Researcher: The target is an ASCH domain-containing protein from Mycobacteriales.

Target sequence: MARLMSVALTTEAVRRRQKTVTRRVGWQMLRPGDQLTLCPKVRGRRRGEPLDRIVTVDVVSVRREPLSAITTSDVTAEGFPEMTPADFIDFFCSTHHSVSSDSEITRIQWTYPRLCRQCGCTEYSACVDPLFGPCAWRRTYADNTGICTSCPDTAP

Starting minibinder: DFRREFREYQRKAYRLMRAFAESPEENFEFFEEEIDDLFEDAFGFLEEEGMTEEERREFERFTDEFWEEFDELEEEKRR

Modeller: All structures and outcomes here are inferred from computer predictions, not measured.

Researcher: Is a variant with A19K, E34N and F59L worth pursuing for binding?

Modeller: No, it is predicted to bind worse. In the starting binder, Ala19 in helix 1 rests against target His97, Glu34 in helix 2 against target His96, and Phe59 in helix 3 grazes target Arg43. The variant has no reliable placement. A long, positive lysine may crowd the histidines, but the three effects can't be separated.

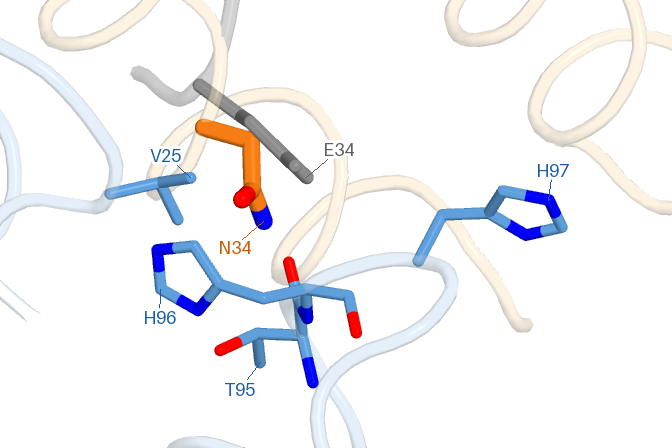
E34N, overlaid on the earlier pose near target Thr95, His96 and His97, with the old side chain gray, the new one orange and target residues blue. The close-ups each come from a single predicted structure, whose polar contacts are dashed; the text follows the consensus of the predictions, so the two can differ.

Researcher: Is complex formation favoured or disfavoured by E34L, E48I and F59N?

Modeller: Disfavoured, in the prediction. The binder gives up the glutamates lying against target His96 and Met29, and no convincing complex emerges. Leucine can't hydrogen-bond to histidine through its side chain, and asparagine at 59 could weaken the binder's own packing. The starting design stays.

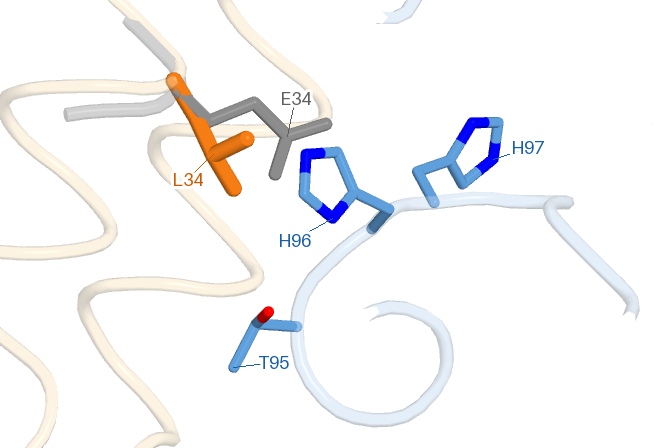
E34L beside target Thr95, His96 and His97.

Researcher: Suppose L16I, D41E and D71H were introduced. What would happen to binding?

Modeller: It would likely improve. Binder Asp71 has no lasting contact, whereas His71 hydrogen-bonds to the target's Gly44 backbone and lies against its Arg46, which also gains a salt bridge from binder Glu74. Glu41 keeps the hydrogen bond to the target's Trp27 backbone but shifts its packing from Trp27 to Met29. Ile16 loses a faint touch on target His97. The added grip on the Gly44 loop is a plausible reason, and all three mutations carry forward.

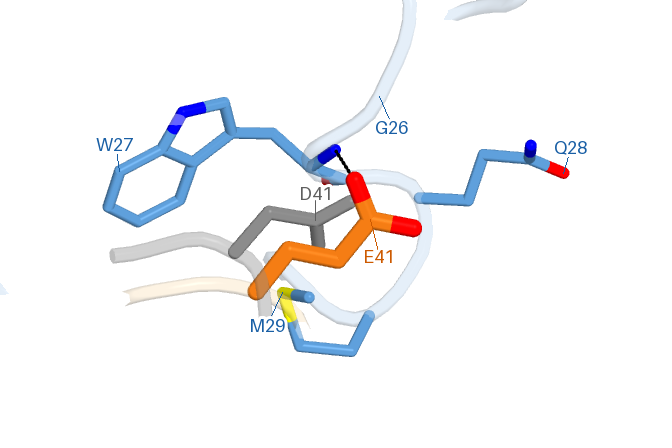
D41E with target Gly26, Trp27, Gln28 and Met29.

Researcher: Should I expect E40K, G44L and E75H to leave binding intact, or change it?

Modeller: Expect a change, much for the worse. Binder Glu40 and Glu75 form salt bridges with target Arg43 and Arg46, and binder Gly44 sits just by target Arg3. The variant removes both acids and adds positive charge and bulk near arginines, which may be why it finds no dependable pose.

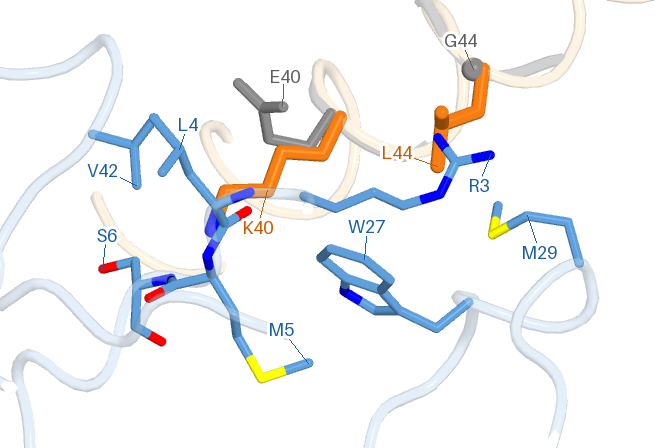
E40K and G44L, overlaid on the earlier pose near target Arg3, Leu4, Trp27 and Val42.

Researcher: Is the F30A, E41D and E48R variant worth pursuing?

Modeller: Yes, it is predicted to bind far better. On helix 2, Ala30 still touches target Leu9 and Thr95 but leaves His96, while binder Phe31 reaches target His97. The restored Asp41 packs against target Trp27 again. Arg48 trades a salt bridge with target Arg3 for packing and a backbone hydrogen bond at target Met29, despite the nearby positive Arg31. Perhaps the smaller residues let the helix seat better, though no mutation can be credited alone. This becomes the best design so far.

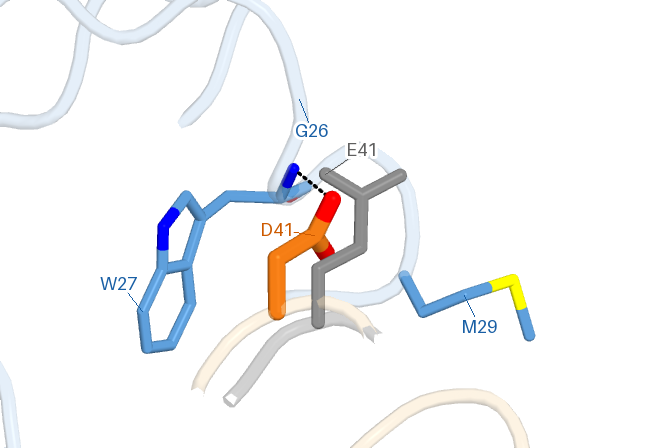
E41D with target Gly26, Trp27 and Met29.

Researcher: Do E29W, D36I and W67Q favour or disfavour the complex?

Modeller: They strongly disfavour it, with no credible pose predicted. Binder Asp36 hydrogen-bonds to the target backbone from Val42 to Gly44, which an isoleucine side chain can't do. Gln67 removes the broad ring covering target Arg43 and Gly44, and Trp29 adds bulk where glutamate only brushes target Ala8 and Leu9.

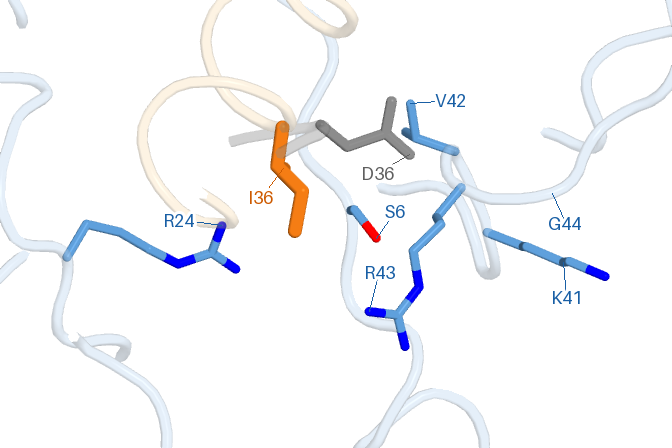
D36I among target Ser6, Val42, Arg43 and Gly44.

Researcher: What would happen with E33L, D36L and D41L?

Modeller: Binding would probably weaken sharply. These helix 2 acids all hydrogen-bond to target backbone: Glu33 at Ala8 and Leu9, Asp36 at Val42 to Gly44, and Asp41 at Trp27. Leucines would cover those polar groups without satisfying them, a likely reason the variant has no settled position.

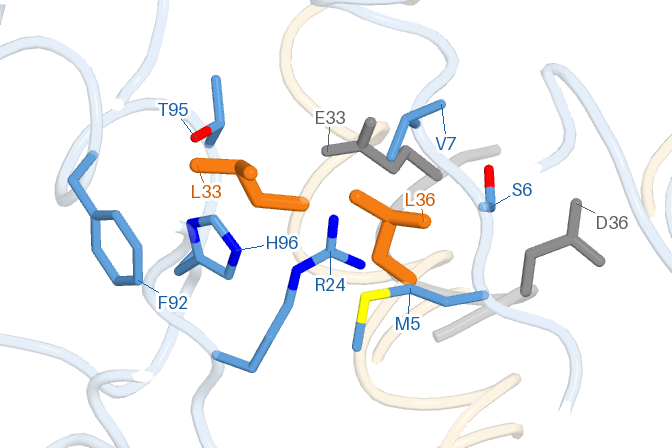
D36L and E33L, overlaid on the earlier pose near target Ser6, Val7 and Arg24.

Researcher: Would E34R, F43R and E74R leave binding intact?

Modeller: No, the prediction is far worse. Binder Arg34 gains a hydrogen bond to the target's Thr95 backbone but loses glutamate's bond to His97. The binder's new Arg43 meets the target's own Arg43, and Arg74 faces target Arg46 where there was a salt bridge. Charge repulsion plausibly outweighs the new contacts.

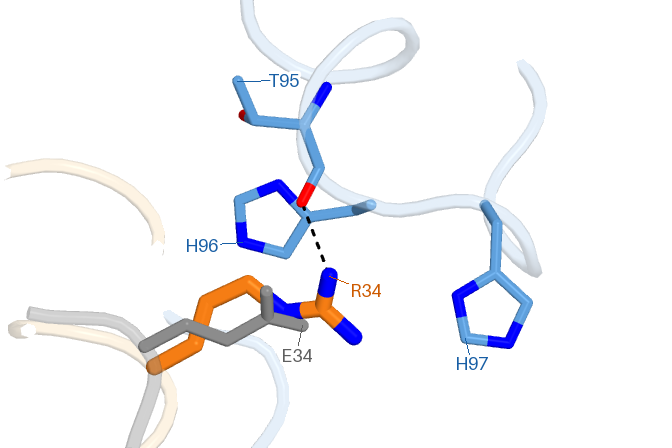
E34R beside target Thr95, His96 and His97.

Researcher: Is F45S with R48E and W67F worth pursuing?

Modeller: No, its predicted binding is weaker. Binder Glu48 loses arginine's hydrogen bond and barely reaches target Met29. Ser45 only skims that methionine, as phenylalanine does, and Phe67 still covers target Arg43 and Gly44. The clearest loss is at 48, although smaller side chains at 45 and 67 could also loosen the binder.

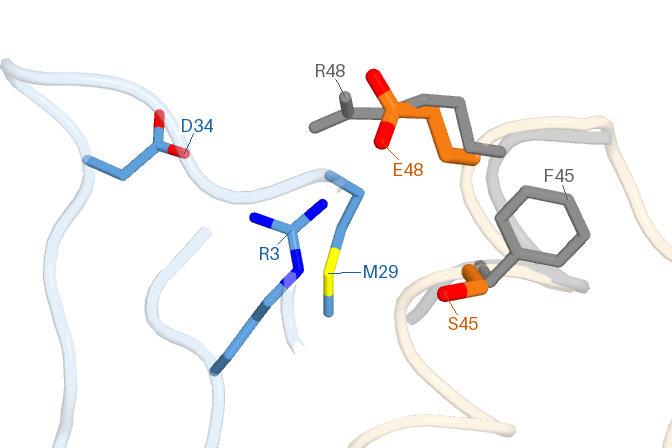
R48E and F45S near target Arg3, Met29 and Asp34.

Researcher: Is the complex favoured or disfavoured by R48H, T63P and E75K?

Modeller: Heavily disfavoured, as modelled. Binder His48 keeps the packing against target Met29 but not the hydrogen bond, and Lys75 gives up the salt bridge to target Arg46. Pro63 touches target Arg43 as threonine does, but proline may well distort helix 3.

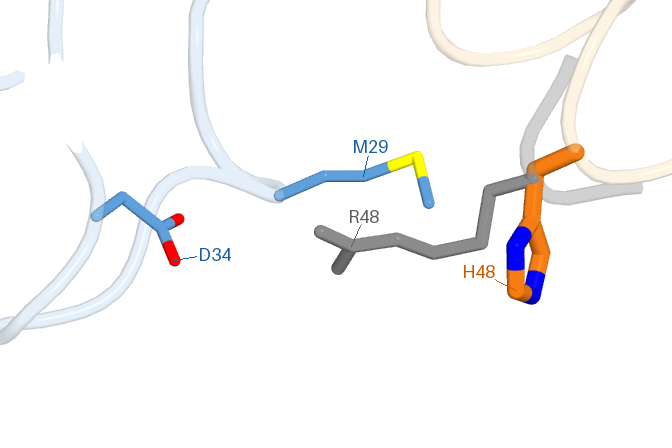
R48H near target Met29 and Asp34.

Researcher: Suppose the binder had D36F, D41N and F59P. What then?

Modeller: It would probably bind much more weakly, and it can't be placed with confidence. Binder Phe36 can't replace aspartate's hydrogen bonds to the target's Val42 loop. Asn41 removes the charge beside the target's Trp27 backbone, and Pro59, near target Arg43, risks breaking helix 3.

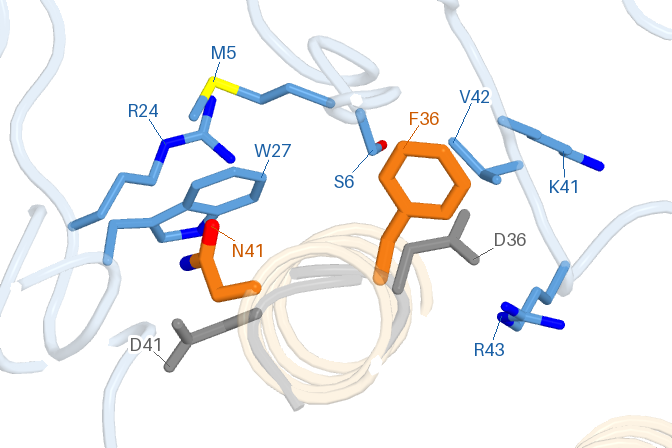
D36F and D41N, overlaid on the earlier pose near target Ser6, Trp27, Val42 and Arg43.

Researcher: Should I expect E32Y, D36S and R48Y to change binding?

Modeller: Yes, expect it to be far weaker. Binder Glu32 hardly meets target Lys41, while Tyr32 lies against Ala8, Lys41 and Gly44 and hydrogen-bonds to the target's Arg43 backbone. However, Ser36 loses aspartate's bonds to that loop, Tyr48 keeps only the packing at target Met29, and binder Glu40 loses its salt bridge to target Arg43. The new aromatic contacts apparently can't compensate.

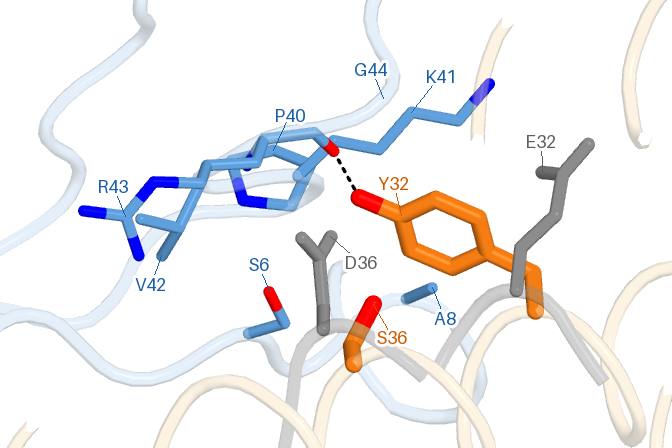
E32Y and D36S with target Ser6, Ala8, Lys41, Val42, Arg43 and Gly44.

Researcher: Are E40Q, F45L and H71D worth pursuing together?

Modeller: No, they are predicted to weaken binding greatly. Binder Gln40 stays on target Trp27 and hydrogen-bonds to Arg3, but leaves Val42 and Arg43. Leu45 drifts clear of target Met29, and Asp71 loses histidine's hold on target Gly44 and Arg46. Binder Asp36 also lets go of target Val42 and Arg43, suggesting that the grip on the whole loop loosens.

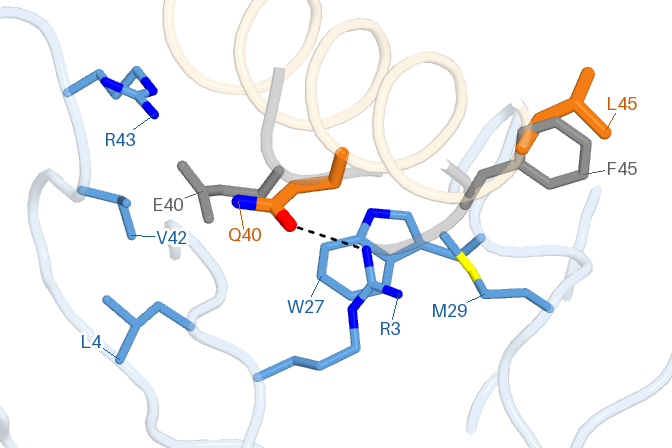
E40Q and F45L near target Arg3, Trp27, Met29, Val42 and Arg43.

Researcher: Do A19E, E33F and F43E favour the complex?

Modeller: No, they are computed to disfavour it strongly, leaving no trustworthy pose. Binder Phe33 swaps glutamate's hydrogen bonds at target Ala8 and Leu9 for a bulky ring, and Glu19 enlarges the residue against target His97. Binder Glu43 might suit the target's Arg43, which phenylalanine only grazes, but any benefit is hidden here.

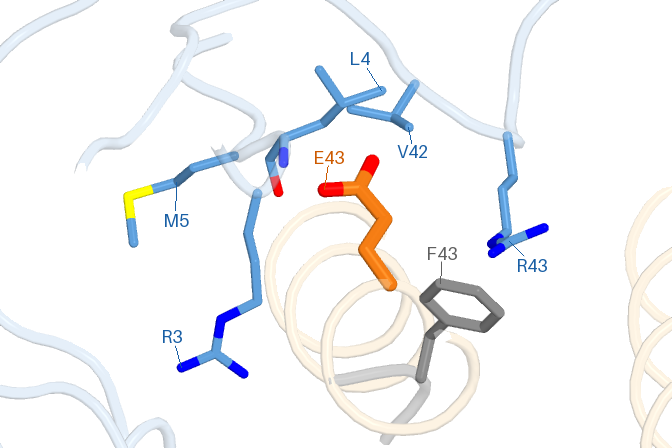
F43E, overlaid on the earlier pose near target Arg3, Val42 and Arg43.

Researcher: Suppose E40Q, F43E and T63A were introduced. How would binding respond?

Modeller: It would likely improve. Binder Gln40 keeps target Trp27 and Val42, adds Met5, and hydrogen-bonds to both the backbone and side chain of Ser6. It gives up the salt bridge to target Arg43, but binder Glu43 now supplies one, while Ala63 draws back from that arginine. Binder Glu33 also switches its bonds to target Ser6 and Arg24. E40Q and F43E each appear in a much poorer variant, so they may depend on each other or on their surroundings. All three carry forward.

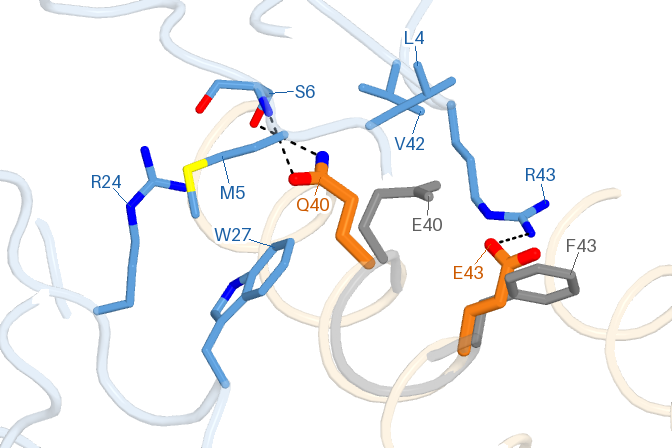
E40Q and F43E with target Met5, Ser6, Trp27, Val42 and Arg43.

Researcher: Should I expect E33L, Q40E and W67F to leave binding intact?

Modeller: No, expect a large drop, with no clear pose. Binder Leu33 can't form glutamate's bonds to target Ser6 and Arg24. Glu40 lacks the amide donor that Gln40 offers target Ser6, and Phe67 shrinks the ring over target Arg43. Both Glu40 and Phe67 occur in variants that hold a pose, so suspicion falls on Leu33, without proof.

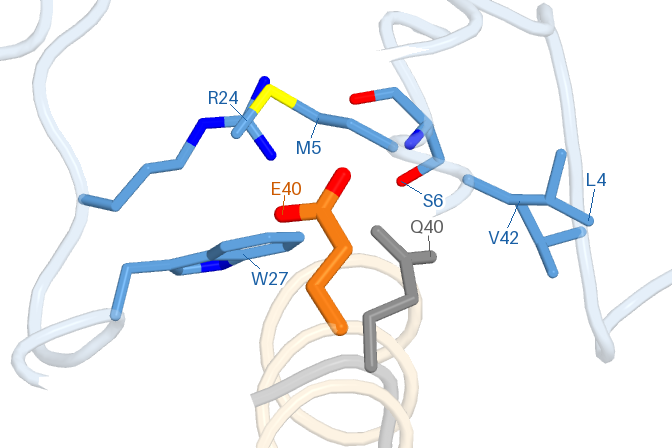
Q40E, overlaid on the earlier pose near target Met5, Ser6, Trp27 and Val42.

Researcher: Which design is best overall?

Modeller: The one from the E40Q, F43E and T63A trial, which also carries L16I, F30A, E48R and D71H. Its interface is confidently modelled, and it is predicted to bind far better than the start.

Its sequence: DFRREFREYQRKAYRIMRAFAESPEENFEAFEEEIDDLFQDAEGFLEREGMTEEERREFERFADEFWEEFHELEEEKRR

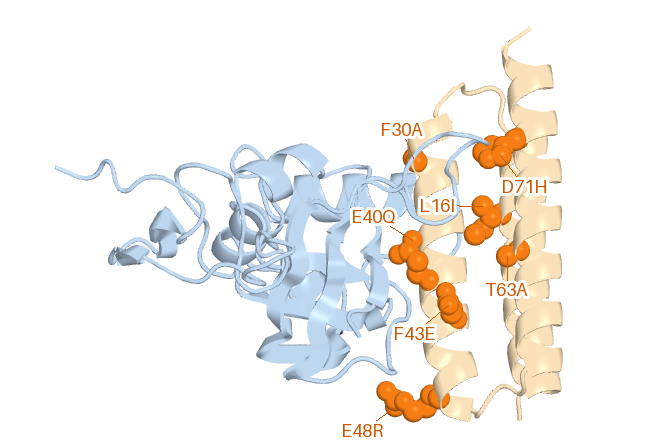
The final complex, with the target pale blue, the binder pale orange and side chains that differ from the start as orange spheres.

Researcher: What does this target want from a binder?

Modeller: The predictions favour a polar, largely acidic face on helix 2. Binder Glu33 and Asp37 pair with target Arg24, Glu34 bonds to His97, and the short acids Asp36 and Asp41 bond to target backbone at Val42, Arg43 and Trp27. Binder Gln40 suits target Ser6 when Glu43 joins Glu60 in pairing with target Arg43. At the edges, they favour small binder residues at 19 and 30, arginine at 48 against target Met29, and Trp67, His71 and Glu74 along the target's Arg43 to Arg46 loop.

They disfavour hydrophobic residues at binder positions 33 and 36, loss of Asp36's backbone bonds, prolines in helix 3, and new positive charges facing target Arg43 or Arg46. Since the mutations come in groups, each of these preferences remains an inference.